# Exploring a nanobody interface, step by step

The target is a phosphotyrosine protein phosphatase I domain-containing protein from Pseudomonadota.

Target sequence: MTDSRIYNVLFLCTGNSARSIMAEALMNHWGGGQFRAFSAGSQPTGTVNPFALKQLREARLPTGGYRSKSWDEFAGAGAPVMDFVFTVCDNAANEVCPVWPGQPMTAHWGVEDPAAFLGSEADKDRAFFRAFETLQRRIQLLLSLPIASLDSMALQTQVDEIGKA

Starting nanobody, numbered sequentially rather than by an antibody scheme: EVQLVESGGGLVQPGGSLTLSCAASGSTFGINIMAWYRQAPGKKRELVAGINSSGLTNYADSVKGRFTISRDNAKNSVYLQMNSLRAEDTAVYYCAVFSISSGGPDHWGQGTLVTVSS

Backbone model:
């Protein structure tokens, strides 16, 4: 039995310029009207990485509206209450984050930093594609779970296992 | 600032049909999810249907097979086709929009009343 609500999902990465942006875009697409995605960072760069935008365009996903922003936007009383918070880079997993309203389920879905790859534009394109594909696989696995039916311990276990995929 | 205007509500007999419309205007850049909620007297507001900018939809179990949500991205408008209406569908129906990357408050219409009665 599916709960008739919109779930809020926050993807975190230190700079909020690449991996977390791609995760946000993927969830906004695959989650349909059931999931509302957000992204943020502890030390936002202020700009979305051009290779992340290129990857979204190649995947035929919308690129407008994404911005690099502080996780403080999501910690205040007026912010959306999150159901899930995922860290998508290792640095974010080790950072002291705000207390999130509503005590969301958290998990680490770390992905290798595609912006750290040295080499040609083609090498960077491949690195961003690999990160994008990992995030897509994980998001699709989450969406396949009977989220409304699983108890919280079972759901947490499944969500943690997805972070290894 | 986003402004939402609902229309199409009214009185209809059981088994009848209505189409609700909602147009968004103002600062509409980045709107991702457009949704319909409803609130019957004495009850909590509940999600009826949602649709994202890619056209993927979700529905409350109580309306599946009877209601269809659609949107026109060029007009920033969302529609709810309600068929096989029942007395239990009587409520004020609200349009809502949710923007990409927004940490701010959600945007809601003022509502349109749908009454299903013989």
């Amino acid at each position: 039995m599916t709960d008739s609500r919109i779930y809020n999902v926050l993807f975190l990465c230190t700079g909020n310029s690449a991996r977390s942006i791609m995760a946000e875009a993927l969830m906004n697409h695959w989650g349909g009207g059931q999931f509302r995605a957000f992204s943020a960072g502890s030390q936002p760069t202020g700009t979305v990485n051009p290779f992340a935008l290129k990857q979204l365009r190649e995947a035929r996903l919308p690129t407008g509206g994404y911005r690099s922003k502080s996780w403080d936007e999501f910690a205040g009383a007026g912010a959306p209450v999150m159901d899930f918070v995922f860290t998508v880079c290792d640095n974010a997993a080790n950072e002291v984050c705000p207390v999130w309203p509503g005590q969301p389920m958290t998990a680490h879905w770390g992905v290798e930093d595609p912006a750290a790859f040295l080499g040609s534009e083609a090498d960077k394109d491949r690195a961003f594609f690999r990160a994008f594909e990992t995030l897509q696989r994980r998001i699709q696995l989450l969406l396949s779970l009977p989220i409304a039916s699983l108890d919280s311990m079972a759901l947490q276990t499944q969500v943690d296992e997805i972070g290894k995929a | 600032e986003v402004q939402l205007v609902e229309s199409g509500g009214g009185l209809v007999q059981p088994g009848g049909s209505l189409t609700l419309s909602c147009a968004a205007s103002g600062s509409t850049f980045g709107i991702n999810i457009m949704a319909w909620y409803r609130q019957a007297p004495g009850k909590k507001r509940e999600l009826v249907a949602g649709i994202n900018s890619s056209g993927l939809t979700n529905y409350a179990d109580s309306v599946k097979g009877r209601f269809t949500i659609s949107r026109d991205n060029a007009k920033n408008s969302v529609y709810l086709q309600m068929n096989s209406l029942r007395a239990e569908d009587t409520a004020v129906y609200y349009c809502a929009v949710f923007s990409i990357s927004s940490g701010g408050p959600d945007h809601w219409g003022q509502g349109t009343l749908v009454t299903v009665s013989s």

All structures and binding effects here are computed predictions, not experimental findings.

## Step 1: F29Q+L56W+S101T

Q: Does F29Q+L56W+S101T do anything to binding at all?

A: Yes, it greatly weakens predicted binding. In the starting design, our first baseline, F29 in CDR1 rests against target G64 and G65. L56 in CDR2 lies on target W30 and G32, with a backbone hydrogen bond to G33, and S101 in CDR3 hydrogen-bonds to target E24 and G65. With all three loops changed, the variant has no reliable placement, and no single substitution can be blamed. The baseline stays.

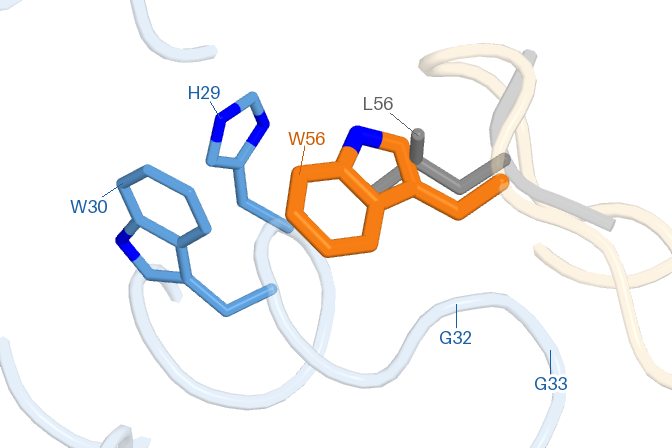
L56W beside target H29, W30, G32 and G33, with the old side chain gray, the new one orange and target residues blue. Throughout, dashed lines are the polar contacts of just the one model drawn; the discussion ignores those that don't recur across predictions.

## Step 2: S101Y+G103I

Q: How does S101Y+G103I fare against the baseline?

A: It fares far worse in the prediction and is dropped. Binder S101 fits against target E24 and G65, while binder G103 only grazes the target around F74 and P80. Two bulky replacements may crowd this part of CDR3, though there is no trustworthy pose to confirm it.

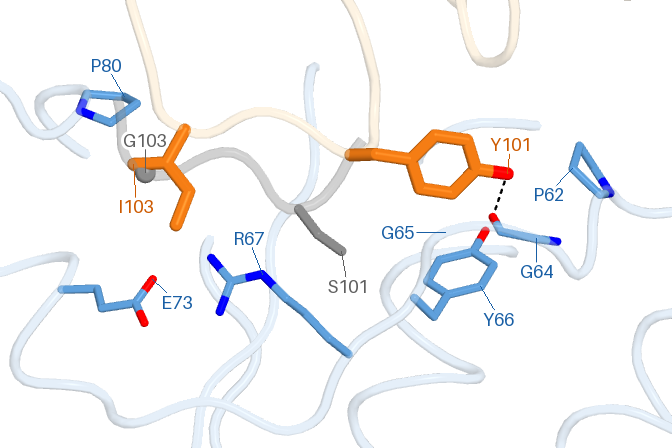
S101Y+G103I with target P62, G64 through R67, E73 and P80.

## Step 3: S53I+S54G+F98L

Q: Any binding penalty from S53I+S54G+F98L?

A: Yes, a large predicted penalty, so the baseline holds. Binder S53 only brushes target P62, but S54 hydrogen-bonds to target H29, and F98 presses on target I6 and R36. Glycine has no hydroxyl and leucine has no flat aromatic face. Either loss could matter, but the variant's contacts are uncertain.

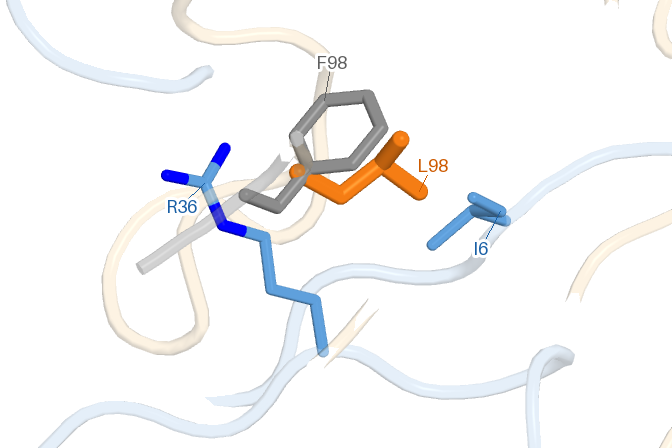
F98L laid onto the baseline's pose, with target I6 and R36.

## Step 4: L56T

Q: Does L56T alone change binding?

A: Yes, it is predicted to weaken it and is not kept. Binder L56 covers target W30 and G32, where a helix gives way to a loop. Threonine is shorter and more polar, so it probably covers that patch less well, although the variant cannot be placed with confidence.

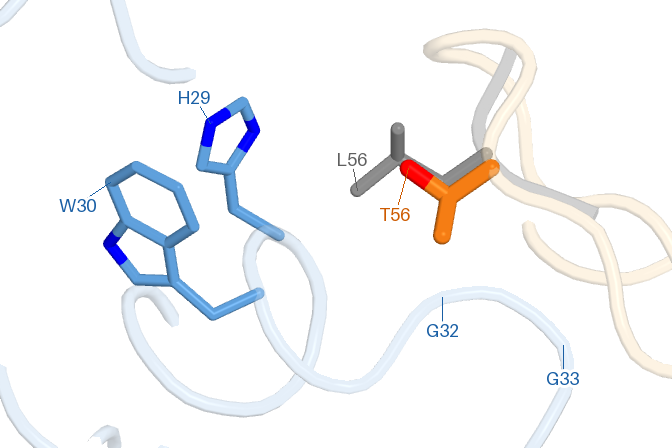
L56T with target H29, W30, G32 and G33.

## Step 5: I51V

Q: How does I51V compare with the baseline?

A: It fares about equally in the model. Binder I51 only skims target G33, and valine makes no lasting contact. Trimming a methyl group so peripheral to the interface seems to cost little. The baseline keeps I51.

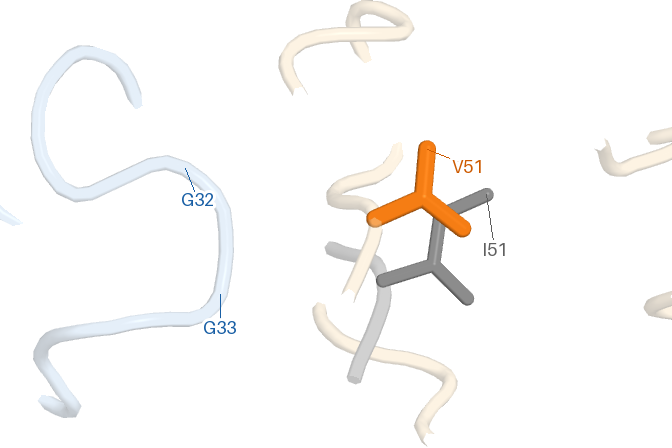
I51V with target G32 and G33.

## Step 6: S101G

Q: Is there a binding cost to S101G?

A: None; it's a predicted bonus, and G101 joins the baseline. Serine's hydrogen bonds to target E24 and G65 give way to faint contacts with target E24, A37, F38, K69 and F74, so the contacts alone don't explain the gain. Perhaps glycine lets CDR3 relax into a better shape, or the old bonds never repaid the cost of shedding water. A preference for minimal bulk would also fit the earlier threonine and tyrosine variants, though neither was tested alone.

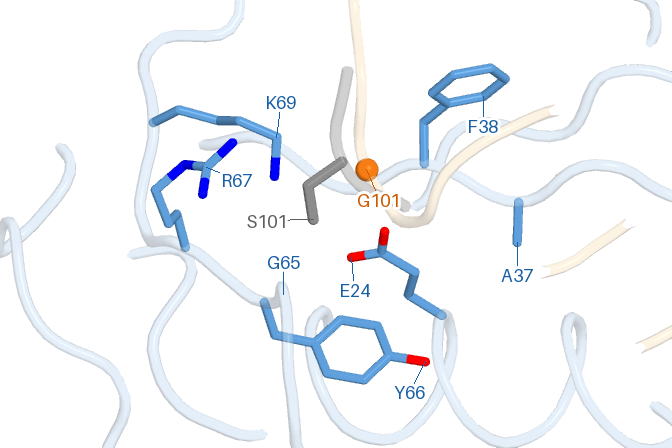
S101G with target E24, A37, F38, G65 through R67, and K69.

## Step 7: S102Q

Q: Does S102Q have any effect on binding?

A: Yes, it weakens modelled binding, so S102 stays. The serine lightly touches target F38 and P80, and glutamine retains only the touch on F38. Such a small change in contacts leaves the result largely unexplained.

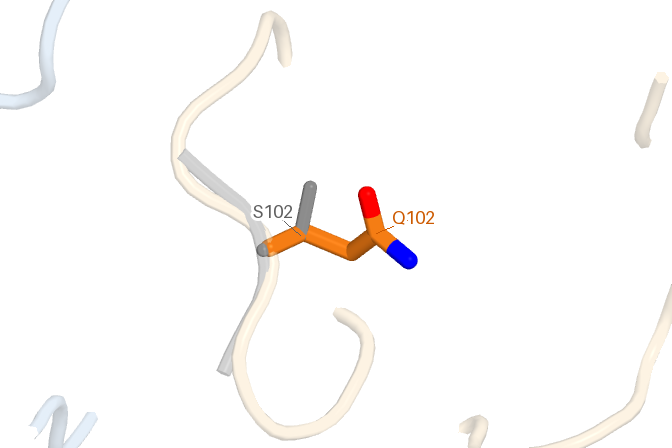
S102Q, with no target residue near enough to draw.

## Step 8: G30N+N32F+N52S

Q: How does G30N+N32F+N52S measure up?

A: It is predicted to fare far worse and is discarded. Binder G30 has no regular partner, N32 leans on target N28, and N52 hydrogen-bonds to the backbone of target N28 and H29. Serine may be too short to reach that backbone, or phenylalanine too large for its space. No dependable pose emerges, and the effects cannot be separated.

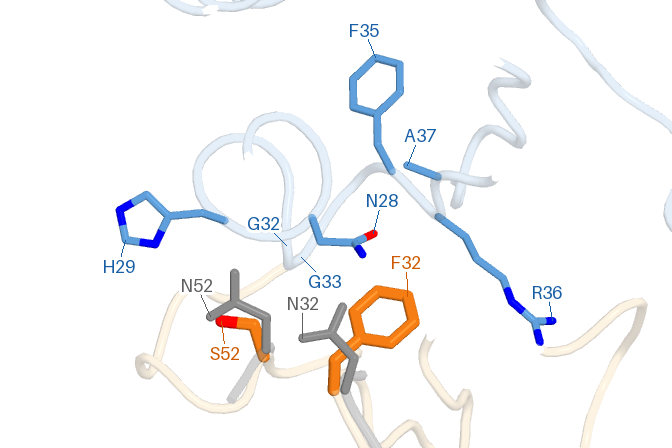
N32F+N52S with target N28, H29, G32, G33 and F35 through A37.

## Step 9: P105K

Q: Any binding penalty from P105K?

A: None; computed binding improves, and K105 is carried forward. Proline has no steady contact here, whereas K105 hydrogen-bonds to target R36 through its backbone. Binder S99 gains a backbone bond to the same arginine, and binder N52 and N58 gain bonds to the backbone of target G32 and G33, respectively. Some packing is lost: F29 on target G65, L47 on target I6 and L56 on target G32. The benefit plausibly comes from freeing the loop of proline's rigid ring more than from adding a charge.

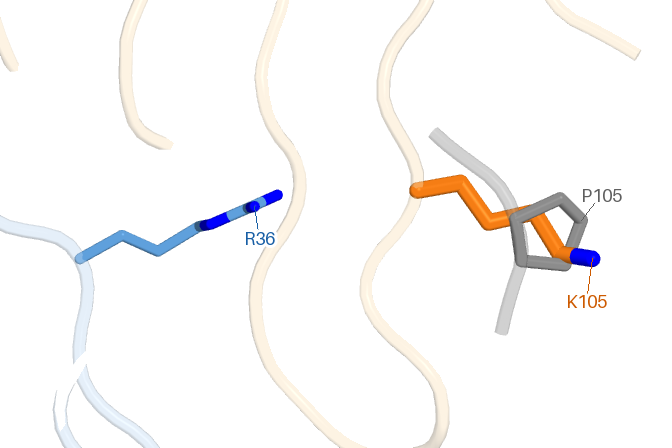
P105K with target R36.

## Step 10: F29S

Q: Does F29S matter for binding?

A: Yes, it weakens predicted binding, so F29 remains. Neither residue holds a steady target contact in this setting, and binder L56 even regains its backbone bond to target G33. The contacts don't account for the loss; the aromatic ring might help support CDR1 itself.

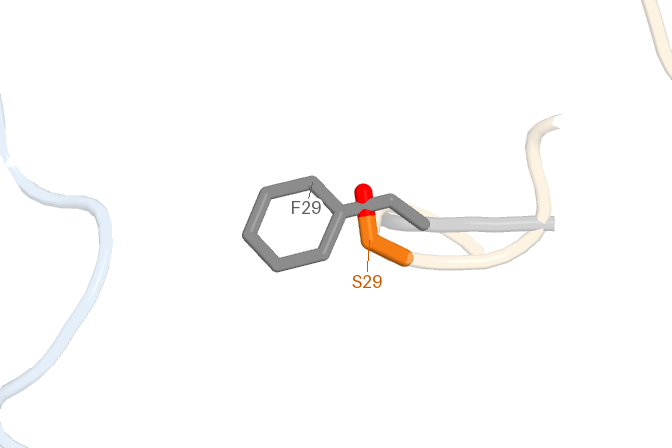
F29S, with no target residue close enough to show.

## Step 11: I51L+N52Y+S99E

Q: How does I51L+N52Y+S99E fare beside the baseline?

A: Far worse by prediction, with no clear binding pose, and it is set aside. Binder I51 is peripheral, but N52 bonds to the backbone of target N28, H29 and G32, an arrangement tyrosine is unlikely to copy. Glutamate near target R36 looks attractive, yet binder S99 engages that arginine through its backbone, so a salt bridge is not assured.

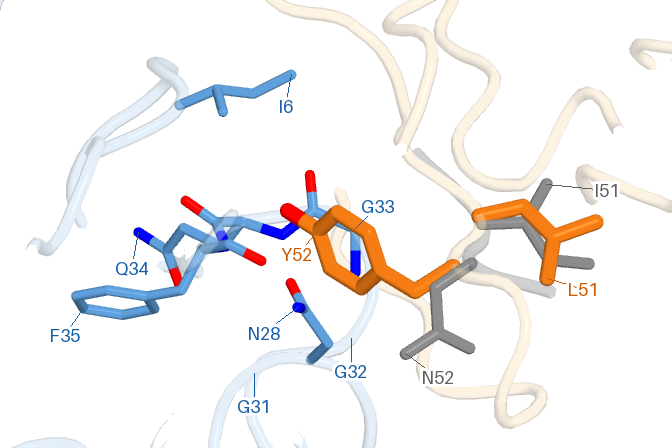
I51L+N52Y laid onto the baseline's pose, with target I6, N28 and G31 through F35.

## Step 12: I33N+L56N+G101F

Q: Does I33N+L56N+G101F carry a binding penalty?

A: Yes, a heavy one in the model, and the baseline is unchanged. Binder I33 sits against target I6, G33 and R36, and L56 against target H29 and W30. Asparagine makes both greasy positions polar, while phenylalanine adds bulk where G101 just grazes target F38 and F74. Any of these could explain why no convincing complex is found.

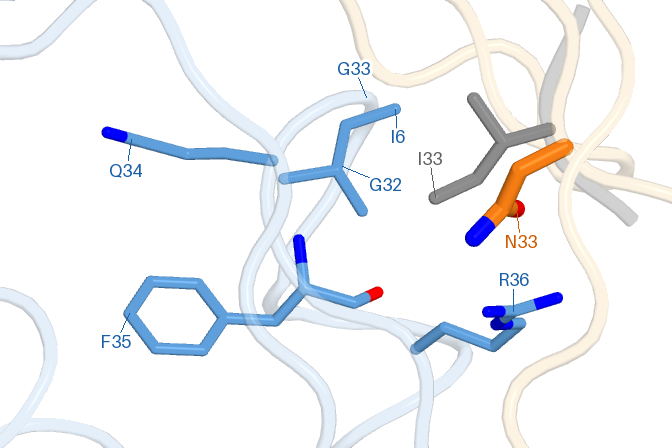
I33N laid onto the baseline's pose, with target I6 and G32 through R36.

## Step 13: F98E+D106Y

Q: Does F98E+D106Y do anything to binding?

A: Yes, it sharply weakens predicted binding and is rejected. Binder F98 lies against target I6 and R36, while D106 forms a salt bridge with that arginine. The variant still offers an aromatic ring and an acid, but in exchanged places, and it finds no reliable fit. Where each group sits appears to matter.

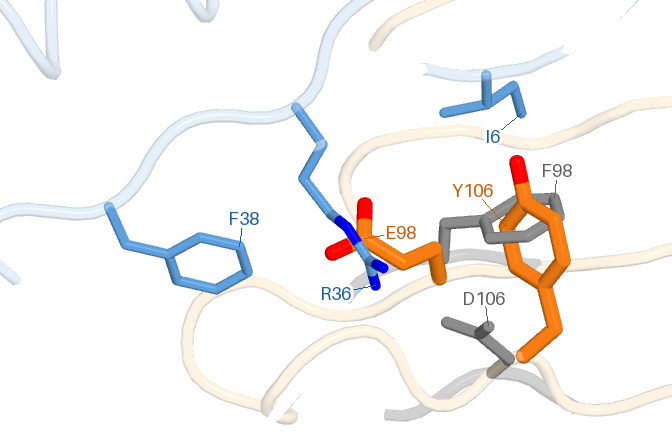
F98E+D106Y laid onto the baseline's pose, with target I6, R36 and F38.

## Step 14: I33M+L56G+I100V

Q: How does I33M+L56G+I100V compare?

A: It is computed to fare far worse, so the baseline stands. Glycine removes the side chain covering target H29 and W30, valine shortens the one on target N28 and R36, and methionine reshapes the one on target I6, G33 and R36. Poorer packing is a reasonable guess, but the new pose is too uncertain to read.

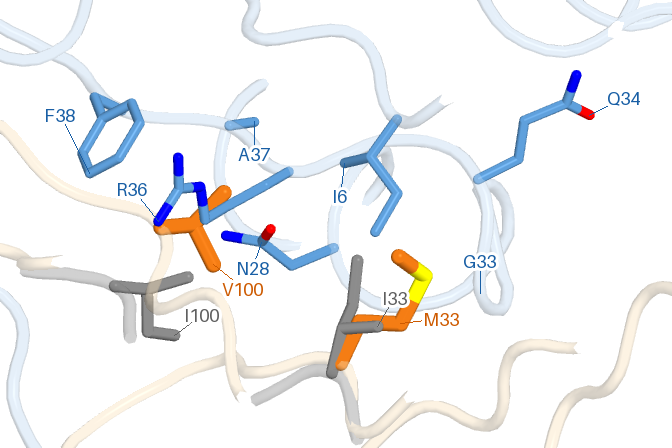
I33M+I100V laid onto the baseline's pose, with target I6, N28, G33, Q34 and R36 through F38.

## Step 15: N32G+L56I+Y59D

Q: Any binding cost from N32G+L56I+Y59D?

A: None; it's a predicted gain, and all three enter the baseline. Binder I56 keeps leucine's packing on target H29 and W30, adding contact with G32 and a backbone bond to G33. N32G gives up light touches on target N28 and F35, while D59 brushes target S4, where tyrosine had no steady contact. Elsewhere, binder G104 gains a backbone bond to target R36, and binder N52 and N58 lose their bonds to target G32 and G33. Isoleucine's fit is a tempting explanation, but no variant isolates it.

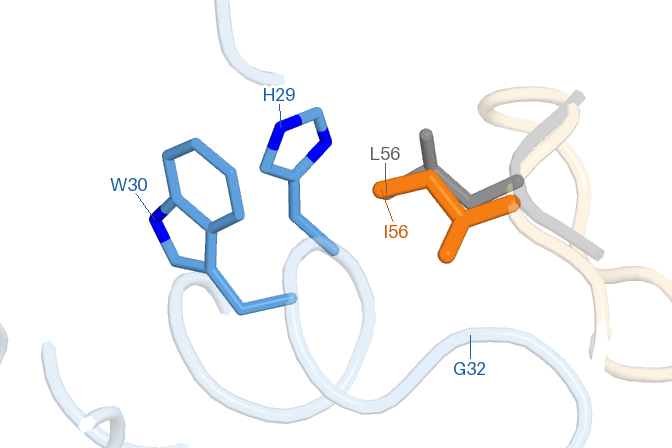
L56I with target H29, W30 and G32.

## Step 16: T57A+D59R

Q: Does T57A+D59R affect binding?

A: Yes, it strengthens predicted binding, and both are kept. Alanine loses threonine's slight touch on target G33, and arginine grazes target S4 just as aspartate does. The clearer changes are nearby: binder N52 recovers its bond to the backbone of target G32, and N58 gains bonds to the backbone of target G33 and Q34. The pair may help CDR2 seat itself, though neither can take sole credit.

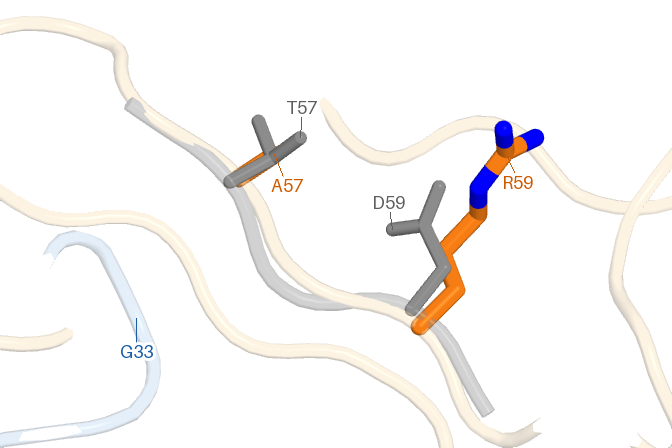
T57A+D59R with target G33.

## What this target wants

The best design is the baseline after step 16, N32G+L56I+T57A+Y59R+S101G+P105K relative to the start. It is predicted to bind far better than the starting nanobody, with a confidently modelled interface.

Final sequence: EVQLVESGGGLVQPGGSLTLSCAASGSTFGIGIMAWYRQAPGKKRELVAGINSSGIANRADSVKGRFTISRDNAKNSVYLQMNSLRAEDTAVYYCAVFSIGSGGKDHWGQGTLVTVSS

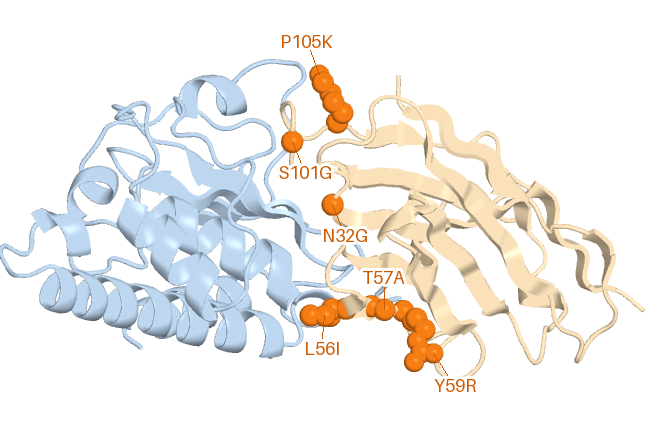
The whole final complex, with the target pale blue, the binder pale orange and side chains that differ from the start as orange spheres.

The predictions favor a binder that grips two neighboring features. One is the target's helix end and loop from N28 to Q34. Here they favor compact polar side chains, with binder N52 and N58 bonding to exposed backbone and S54 to target H29. Binder position 56 does best with a medium aliphatic residue, isoleucine or leucine.

The other is target R36, on a strand, together with nearby I6. Hydrophobic binder residues I33, F98 and I100 surround the arginine, D106 pairs with its charge, and the backbones of S99 and G104 hydrogen-bond to it. Framework L47 covers target S4 through I6.

In CDR3, the predictions favor glycine at 101 and lysine over proline at 105, probably for loop shape. They disfavor threonine at 56 and, on the weaker evidence of combined substitutions, bulk at 101, polar residues at 33 or 98, and replacing N52 or D106. They also favor keeping binder F29 and S102, even though neither has much direct contact with the target.